Learning from an antibody design against a DUF4286 family protein

The target is a DUF4286 family protein from Flavobacteriales, and the binder is an antibody Fv with a heavy chain (H:) and a light chain (L:). Residues are numbered sequentially along each chain, and residues without a prefix belong to the target.

Target sequence: MAILSITFHTEEHKINDWNSFLEEELLEIIKNFSRKYIISEVESEMLSEGKNTNVLLFFDNQSDRIYFLENELPHISNKIFDKFSESVLIFNTFLNKIESNI

Starting design, the first baseline: VH: EVKLVESGGGLVQPGGSLKLSCATSGFTSRRLLLYWVRQNSEKRLEWVAFILLIMGKIFYADIVKGRFTISRDNAKNTLYLQMSRLKSEDTAMYYCTRAILLFFLGDNPVSKITDWGQGTLVTVSA VL: DIQMTQTTSSLSASLGDRVTISCRASQDIIKLLNWYQQKPDGTVKLLIFYAKELESGVPSRFSGSGSGTDYSLTISNLEQEDIATYFCQQIFSISSTFGGGTKLEIL

This is the structural model for those sequences.
């Protein structure tokens, strides 16, 4: 199982706009991928301001994850750039499962 | 209007030093990378150094690490490249560039260079 | 570092032609690739990012394609202003690298 971790860092003054975007647009985009996912608000004492939203996407194999990064992520990135420009940063991390009980 | 104007190039002997400047204007976003990119006489392009503005992080190409220092004066909107212990292979046209941050892949600030200055020529010759 | 190879260093074509410029990476770069145009006067312009996404203001006769290690820039219906050198750039690693360039001349 391959995992893509996507973290969206939103500047403080855009949090309300981001929450609306998440609810109205991003959730629907993610649901249409027909993949297992977890969307979470990040809790961190190191976060001085703003908000981090995390999306974990689960793939059967690394090739499917690469396909998503090549073909779907650019569309999401462009849509976020068009609406938020510098106010939302996107961090992508490849995770490979070691062990889980879920 | 994005504007990038390089200066400070010239002829220098091997082992010498030069400081390049780039006057920047027309952008206020911190979702940017400011790069020095060079082009040699064979027309090969090589990145030299960049600053990721949102985090203040600085990166150097291995071939210049320890010899070159990139810095920025925010009050003057000026990017600098201090070059030391220059070698003949450092001879190139040096471009100041602005890149838009697209996303991070791990520690990599993935970007596209949207604006290039006119360049300043550095010639390292005995 | 990831090596980017443009095996064709120069190319001649006629106005109205379709040309394809190739770029090969030494490893899979998952379409994290940009294309740049350098005019004879030295000015540089971004054409394509993410291997296939057209930069705003770039004519639609430019297109990008490819995946894995093999990428292409296609110029359809060549115009006089397309006289330039074309460079690919991988952006998969922090140490990004450029291809050696392909100079396009119009007969």
């Amino acid at each position: 199982m391959a995992i893509l971790s996507i973290t969206f860092h939103t500047e403080e003054h855009k949090i309300n706009d981001w929450n609306s975007f998440l609810e109205e647009e991003l959730l629907e985009i993610i649901k249409n991928f027909s993949r297992k996912y977890i969307i979470s608000e990040v809790e961190s004492e190191m976060l001085s301001e703003g908000k981090n939203t995390n999306v974990l996407l689960f793939f059967d194999n690394q090739s499917d994850r690469i396909y998503f990064l090549e073909n779907e992520l650019p569309h999401i990135s462009n849509k976020i750039f068009d609406k938020f420009s510098e106010s939302v940063l996107i961090f992508n991390t490849f995770l490979n499962k070691i062990e889980s009980n879920i | 209007e994005v504007k990038l104007v390089e200066s400070g190039g010239g002829l220098v002997q091997p082992g010498g030093s030069l400081k390049l400047s780039c006057a920047t204007s027309g952008f206020t976003s911190r979702r940017l990378l400011l790069y020095w990119v060079r082009q040699n006489s064979e027309k090969r392009l090589e990145w030299v150094a960049f600053i990721l503005l949102i985090m203040g992080k600085i990166f150097y190409a291995d071939i210049v690490k320890g010899r070159f220092t990139i810095s920025r004066d925010n009050a003057k909107n000026t990017l600098y490249l201090q070059m030391s212990r220059l070698k003949s292979e450092d001879t190139a046209m040096y471009y100041c560039t602005r890149a838009i941050l697209l996303f991070f892949l791990g520690d990599n600030p993935v970007s596209k260079i949207t604006d290039w200055g006119q360049g300043t020529l550095v010639t390292v010759s005995a | 570092d990831i090596q980017m190879t443009q095996t064709t260093s120069s190319l001649s074509a006629s106005l109205g032609d379709r040309v394809t410029i190739s770029c090969r990476a030494s490893q899979d770069i998952i379409k994290l690739l940009n294309w740049y145009q350098q005019k004879p006067d030295g000015t540089v312009k971004l054409l394509i990012f993410y291997a296939k996404e057209l930069e705003s203001g770039v004519p639609s006769r430019f297109s990008g394609s490819g995946s894995g290690t093999d990428y292409s820039l296609t110029i359809s219906n060549l115009e006089q202003e397309d006289i330039a050198t074309y460079f690919c750039q991988q952006i998969f690693s922090i140490s990004s690298t450029f291809g050696g360039g392909t100079k396009l001349e119009i007969l």

The structures and the outcomes below are all computed, and no experiment has yet checked any of them.

Round 1 paired the mutations H:M55V, in CDR-H2, and L:K31L, in CDR-L1. H:Met55 packed on Phe91, while L:Lys31 lay against Glu70 and hydrogen-bonded to Asn71. The pair ranked lower, so the baseline stayed. H:Val55 no longer held a steady contact, and L:Leu31 kept only Glu70; the L:Tyr50 hydrogen bond to Ser77 also went. Leucine cannot offer Glu70 a positive charge or Asn71 a hydrogen bond, which may explain part of the loss, though the two mutations were not separated.

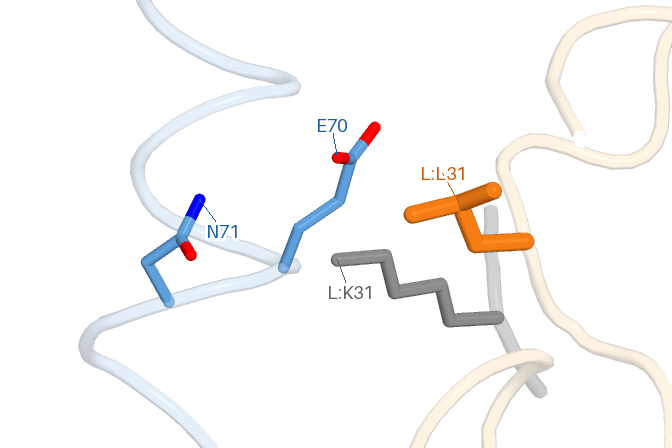
Close-up of L:K31L, with the old side chain in gray, the new one in orange, and target residues Glu70 and Asn71 in blue. The close-ups each come from a single predicted structure, whose polar contacts are dashed; the text goes by what most predictions agree on, which may be fewer bonds.

Round 2 made a single mutation, H:L105D, in CDR-H3. H:Leu105 packed on Phe94, a greasy contact. The change was predicted to diminish binding severely and was not kept. The model could no longer place Asp105 with confidence. A likely reason is that a charged side chain is a poor partner for an aromatic ring.

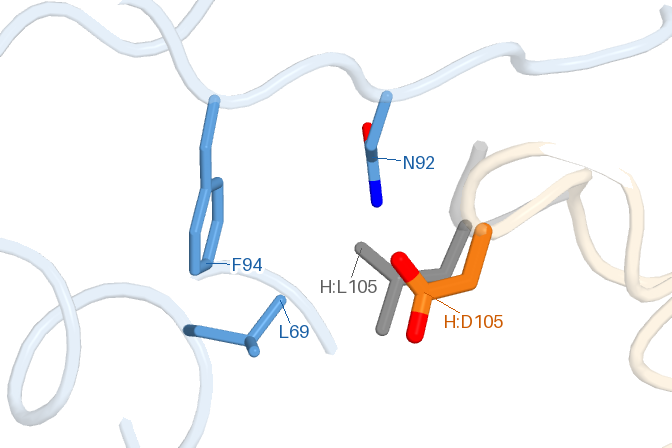
Close-up of H:L105D with target residues Leu69, Asn92 and Phe94.

Round 3 brought together H:R31S in CDR-H1 and H:F103W and H:L105F in CDR-H3. H:Arg31 packed on Phe81, Ser85, Glu86 and Leu89 and hydrogen-bonded to the backbone of Ser85; H:Phe103 packed on Ile90, and H:Leu105 on Phe94. The trio ranked lower, and the baseline stood. Trp103 spread over Leu73, Pro74, Ser77 and Ile90, and Phe105 added Leu69. Ser31, however, reached only Glu86, and a backbone hydrogen bond from H:Phe104 to Asn92 disappeared. Larger aromatic side chains touched more of the target without a net gain; perhaps the lost arginine contacts mattered, but the mix cannot say.

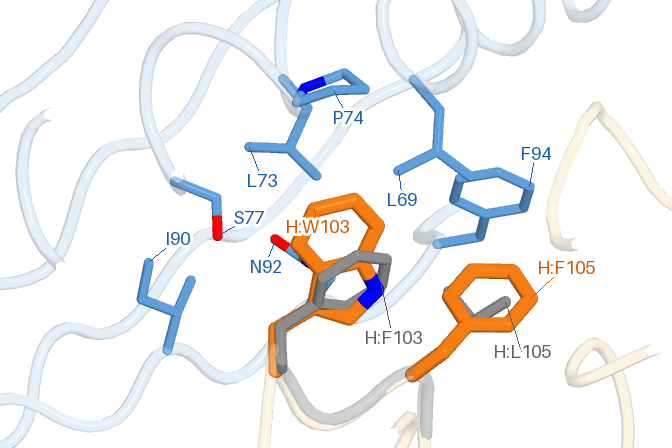
Close-up of H:F103W and H:L105F with target residues Leu69, Leu73, Pro74, Ser77, Ile90, Asn92 and Phe94.

Round 4 was H:I100R, near the start of CDR-H3, where H:Ile100 packed on Phe81. This mutation was predicted to boost binding and became the new baseline. Arg100 still packed on Phe81 and added a salt bridge with Glu86, even as H:Arg31 let go of Phe81 and Ser85. The probable benefit is simple: a positive charge now faced a negative one.

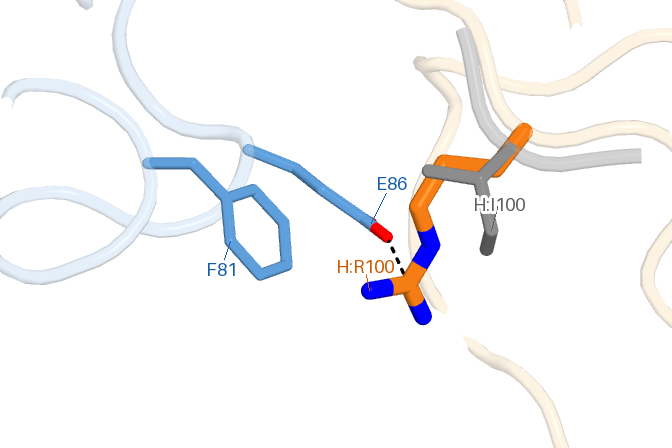
Close-up of H:I100R with target residues Phe81 and Glu86.

Round 5 joined H:R31K to L:E53M, in CDR-L2. In the new baseline H:Arg31 packed on Glu86 and Leu89, while L:Glu53 made only slight contact with Asn78. The pair ranked lower and was dropped. Lys31 just grazed Glu86, Met53 packed on Pro74 and His75, and the salt bridge from H:Arg100 to Glu86 was gone. Losing that charge pairing may have hurt, but this round alone cannot say which mutation was responsible.

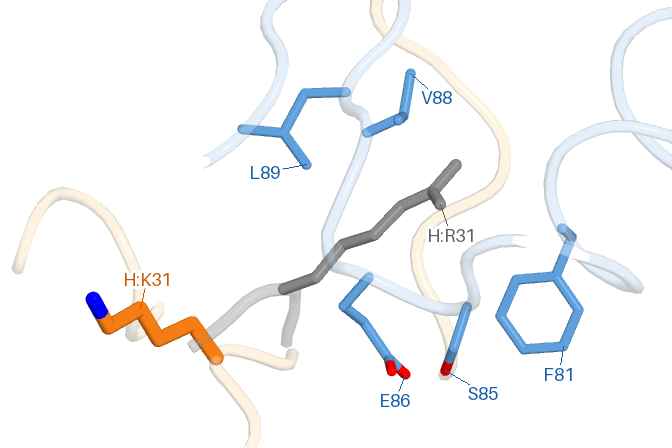
Close-up of H:R31K with target residues Phe81, Ser85, Glu86, Val88 and Leu89.

Round 6 combined H:L32F in CDR-H1 with H:R98P and H:L102T in CDR-H3. H:Leu32 and H:Arg98 each lay at the fringe of Glu86, and the backbone of H:Leu102 hydrogen-bonded to Ser77. Predicted binding dropped sharply, so the baseline was unchanged. Phe32 remained at the fringe, Pro98 and Thr102 had no steady contact, and H:Phe103 lost its packing on Leu73. Proline is rigid and may have disturbed the loop, but the three mutations cannot be told apart.

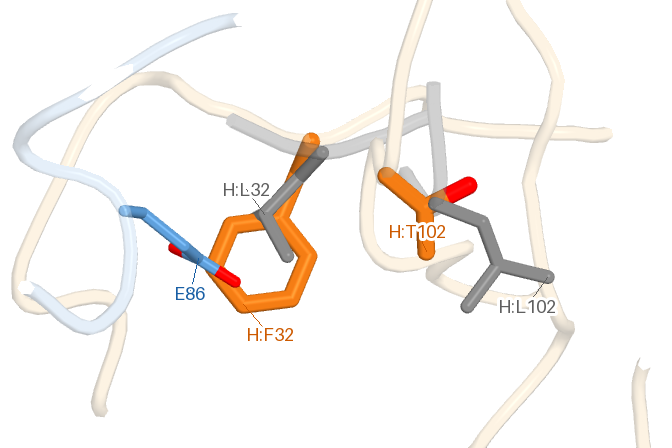
Close-up of H:L32F and H:L102T with target residue Glu86.

Round 7 returned to CDR-L1 with L:K31A alone. L:Lys31 still packed on Glu70 and hydrogen-bonded to Asn71. The mutation ranked lower and was set aside. Ala31 touched Glu70 but lost the hydrogen bond. Neighbors partly compensated: L:Lys52 bonded to Asn71, and L:Tyr50 to the backbone of Leu69. Alanine has no charge to set against Glu70, which probably explains some of the cost.

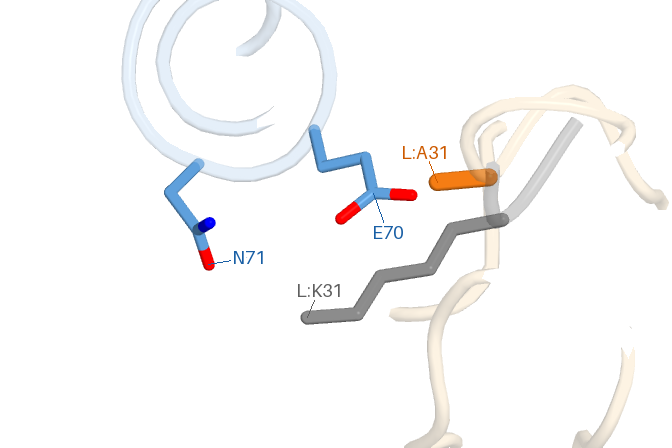
Close-up of L:K31A with target residues Glu70 and Asn71.

Round 8 took L:E53M by itself. L:Glu53 made only slight contact with Asn78. Alone, the mutation ranked far lower, and the baseline held. Met53 actually packed on Pro74 and Asn78, and L:Ile30 gained contact with Ile66, so the contacts do not explain the fall. The result does make this mutation a likely contributor to the loss in round 5.

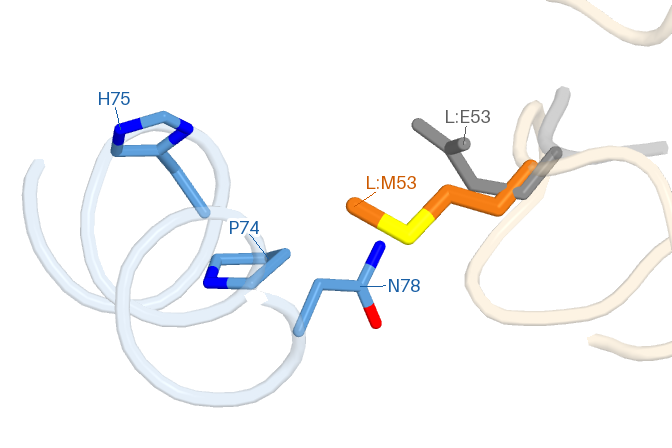
Close-up of L:E53M with target residues Pro74, His75 and Asn78.

Round 9 paired H:G106F in CDR-H3 with L:Y50R in CDR-L2. H:Gly106 hydrogen-bonded through its backbone to the backbone of Asn92, and L:Tyr50 packed on Pro74. The outcome was a large predicted loss, and neither mutation was carried forward. Neither new residue could be placed reliably. Phenylalanine is far bulkier than glycine and may not fit so close to the target, but the share owed to Arg50 is unknown.

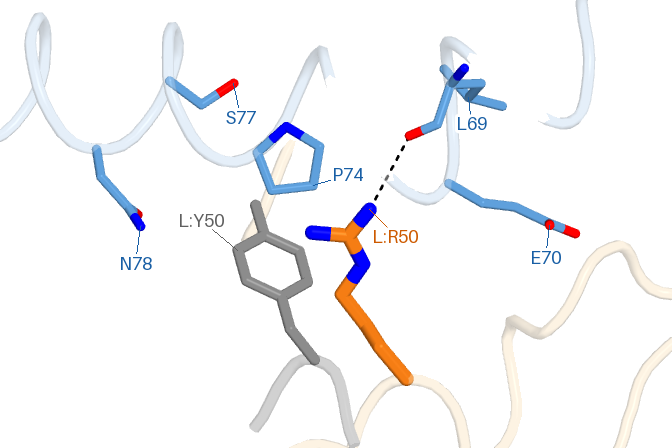
Close-up of L:Y50R with target residues Leu69, Glu70, Pro74, Ser77 and Asn78.

Round 10 isolated H:R31K. H:Arg31 packed on Glu86 and Leu89. The mutation ranked about level with the baseline, which was retained. Lys31 made the same two contacts, and since both side chains are long and positively charged, the swap was plausibly neutral. That further points to L:E53M as the main problem in round 5.

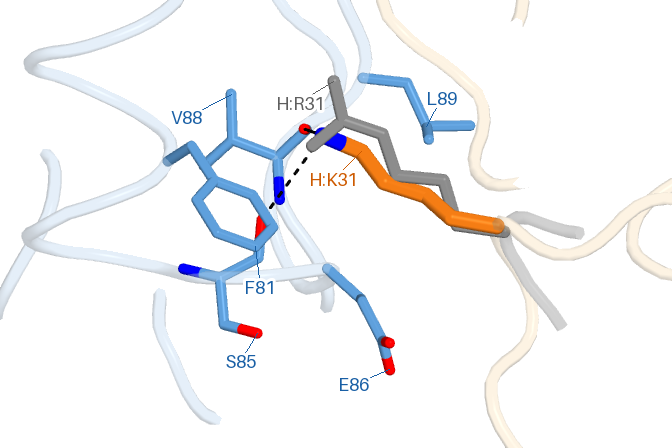
Close-up of H:R31K alone with target residues Phe81, Ser85, Glu86, Val88 and Leu89.

Round 11 was L:I94Q, in CDR-L3, at a position with no steady target contact. Predicted binding was essentially unchanged, and the baseline remained. Gln94 did not touch the target either, which fits the flat result.

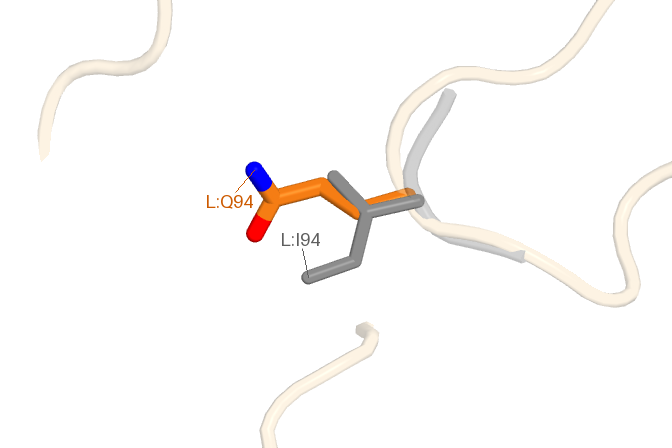
Close-up of L:I94Q, with no target residue near enough to be drawn.

Round 12 grouped H:R31K with H:T114V, late in CDR-H3, and L:S96P, in CDR-L3. H:Arg31 packed on Glu86 and Leu89; the other two positions had no steady target contact. The group ranked higher and became the baseline. Lys31 now packed on Glu11 and Glu86 and formed a salt bridge with Glu11, while Val114 and Pro96 stayed clear of the target. The new charge pairing may have helped, but R31K alone had been neutral, so the gain belongs to the combination.

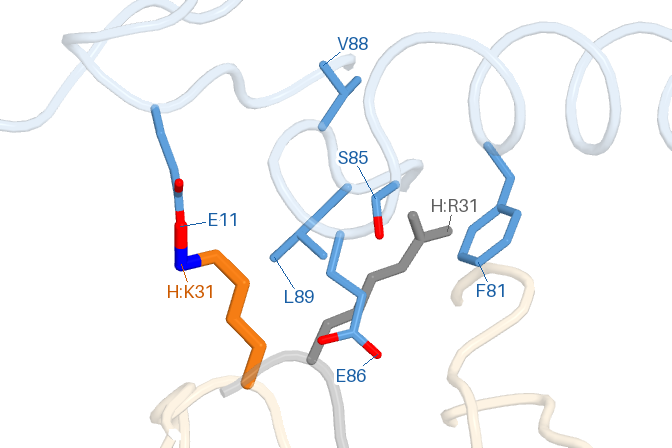
Close-up of H:R31K, from the combined change, with target residues Glu11, Phe81, Ser85, Glu86, Val88 and Leu89.

Round 13 put glutamate at two sites: H:L102E in CDR-H3 and L:I30E in CDR-L1. The backbone of H:Leu102 hydrogen-bonded to Ser77, and L:Ile30 packed on Leu69 and Glu70. The pair ranked far lower and was rejected. The model found no dependable placement for either glutamate. At L:30, a negative charge beside Glu70 would be expected to repel, though the two effects were not separated.

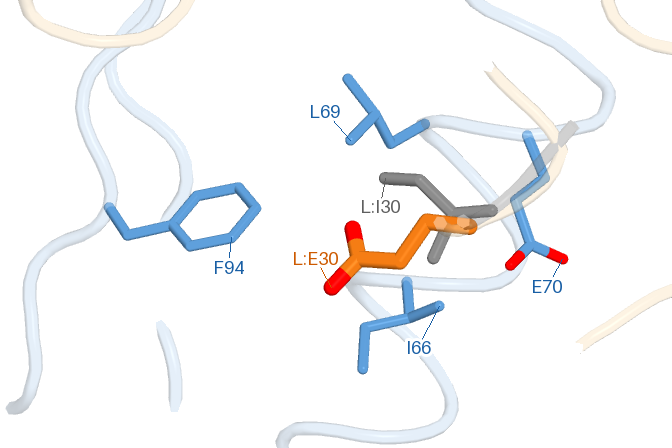
Close-up of L:I30E with target residues Ile66, Leu69, Glu70 and Phe94.

Round 14 changed two residues without steady target contact, H:K112V in CDR-H3 and L:E55Q in CDR-L2. Together they were predicted to boost binding, and the baseline moved to this design. Val112 and Gln55 still did not touch the target, but H:Arg100 gained a hydrogen bond to Asn78. Any benefit must be indirect, and the contacts do not show how it arose.

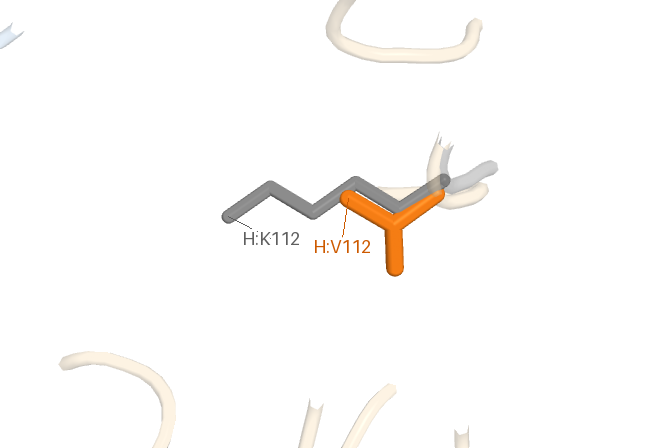
Close-up of H:K112V, with no target residue near enough to be drawn.

Round 15 combined H:L32H in CDR-H1 with H:R100E and H:F104Y in CDR-H3. H:Leu32 had no steady contact. H:Arg100 packed on Phe81 and hydrogen-bonded to Asn78, while H:Phe104 packed on Phe91 and hydrogen-bonded through its backbone to Ile90 and Asn92. The trio ranked far lower, leaving the baseline in place. None of the new residues settled convincingly. Glutamate reverses the charge at position 100, near acidic Glu86, which may have contributed.

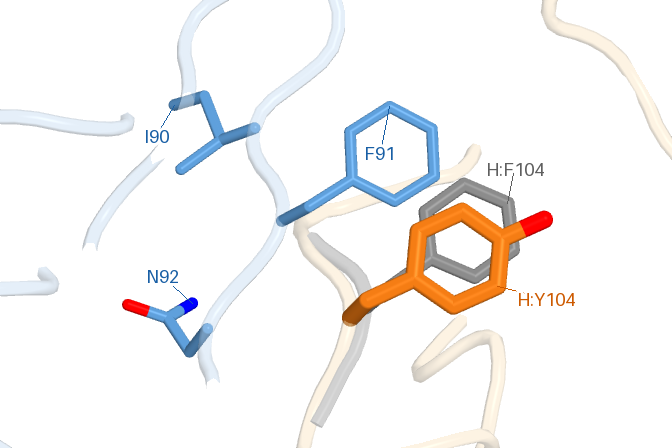
Close-up of H:F104Y, laid onto the earlier design's pose, with target residues Ile90, Phe91 and Asn92.

Round 16 mixed H:F103L with L:I30L and L:Y50F. H:Phe103 packed on Leu73 and Ile90, L:Ile30 on Leu69 and Glu70, and L:Tyr50 on Pro74 with a hydrogen bond to Ser77. The set ranked lower and was discarded. Leu103 kept both contacts, Leu30 kept only Leu69, and Phe50 kept Pro74 but lost the hydrogen bond. Phenylalanine lacks tyrosine's hydroxyl, a plausible part of the cost.

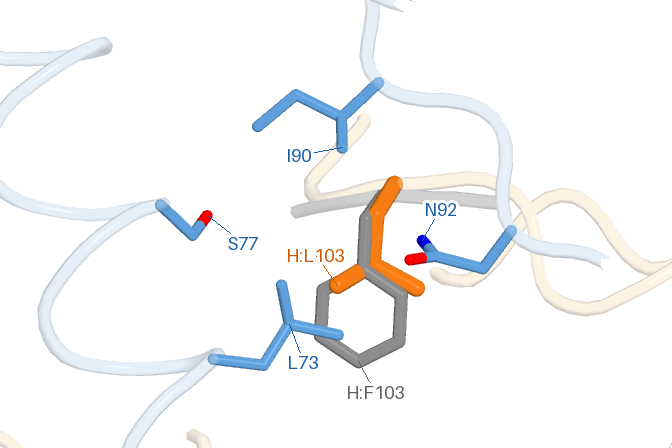
Close-up of H:F103L with target residues Leu73, Ser77, Ile90 and Asn92.

Round 17 was H:R30M, in CDR-H1, where H:Arg30 formed a salt bridge with Glu11. The mutation ranked about the same, so the baseline kept its arginine. Met30 made no steady contact. The salt bridge therefore seems to add little, perhaps because charged groups also pay a price for giving up water.

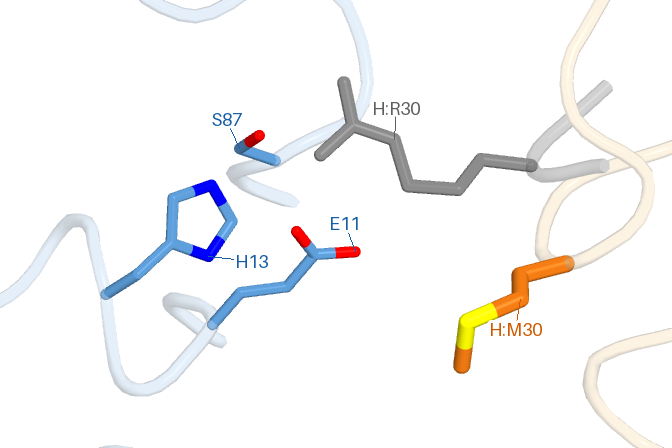
Close-up of H:R30M with target residues Glu11, His13 and Ser87.

Round 18 gathered L:I30M, L:K31R and L:Y50V. L:Ile30 packed on Leu69 and Glu70, L:Lys31 on Glu70 with a hydrogen bond to Asn71, and L:Tyr50 on Pro74 with a hydrogen bond to Ser77. Predicted binding fell steeply, and the baseline stayed. Met30 reached Ile66, Leu69 and Phe94, and Arg31 preserved both lysine contacts, but Val50 kept only Pro74. Valine cannot replace tyrosine's ring or hydroxyl, a likely but unisolated part of the loss.

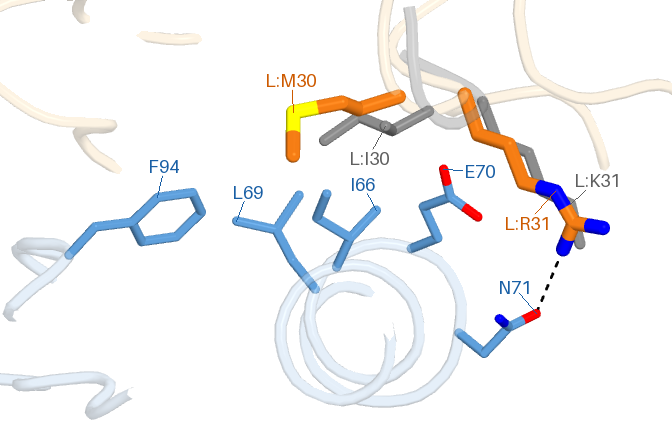
Close-up of L:I30M and L:K31R with target residues Ile66, Leu69, Glu70, Asn71 and Phe94.

The best design overall was the one from round 14, which ranked far higher than the start. It carries H:R31K, H:I100R, H:K112V, H:T114V, L:E55Q and L:S96P.

Final design: VH: EVKLVESGGGLVQPGGSLKLSCATSGFTSRKLLLYWVRQNSEKRLEWVAFILLIMGKIFYADIVKGRFTISRDNAKNTLYLQMSRLKSEDTAMYYCTRARLLFFLGDNPVSVIVDWGQGTLVTVSA VL: DIQMTQTTSSLSASLGDRVTISCRASQDIIKLLNWYQQKPDGTVKLLIFYAKELQSGVPSRFSGSGSGTDYSLTISNLEQEDIATYFCQQIFSISPTFGGGTKLEIL

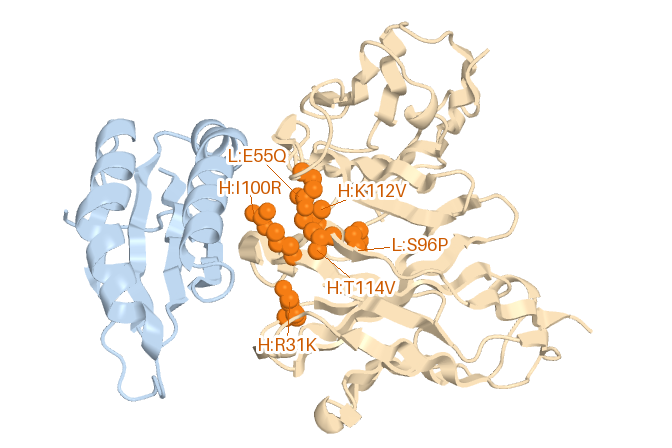
The whole final complex, with the target in pale blue, the binder in pale orange, and the side chains that differ from the start as orange spheres.

What does this target want from a binder? The predictions favor a CDR-H3 that runs along the strand at Ile90 to Asn92, with H:Phe104 and H:Gly106 hydrogen-bonding through their backbones. Glycine at 106 looks prudent, although its bulky replacement was tried only alongside another mutation. At H:105 they favor a greasy side chain against Leu69 and Phe94; aspartate there, tested alone, was costly. H:Phe103 suits the patch formed by Leu73 and Ile90, and neither a larger nor a smaller replacement helped in combination.

At H:100, arginine is the clearest single improvement, pairing first with Glu86 and later with Asn78. H:31 accepts arginine or lysine, while the salt bridge at H:30 appears dispensable.

On the light chain, the predictions favor lysine at L:31, near Glu70 and Asn71; both uncharged replacements ranked lower, one of them alone. Tyrosine at L:50, with its ring on Pro74 and its hydrogen bond to Ser77, and isoleucine at L:30 also look worth keeping, though their replacements came only in mixtures. Avoid methionine at L:53, despite its extra contacts, and be wary of adding negative charge near Glu70 or Glu86. Finally, residues away from the interface can matter: some combinations there ranked higher for reasons the contacts do not reveal.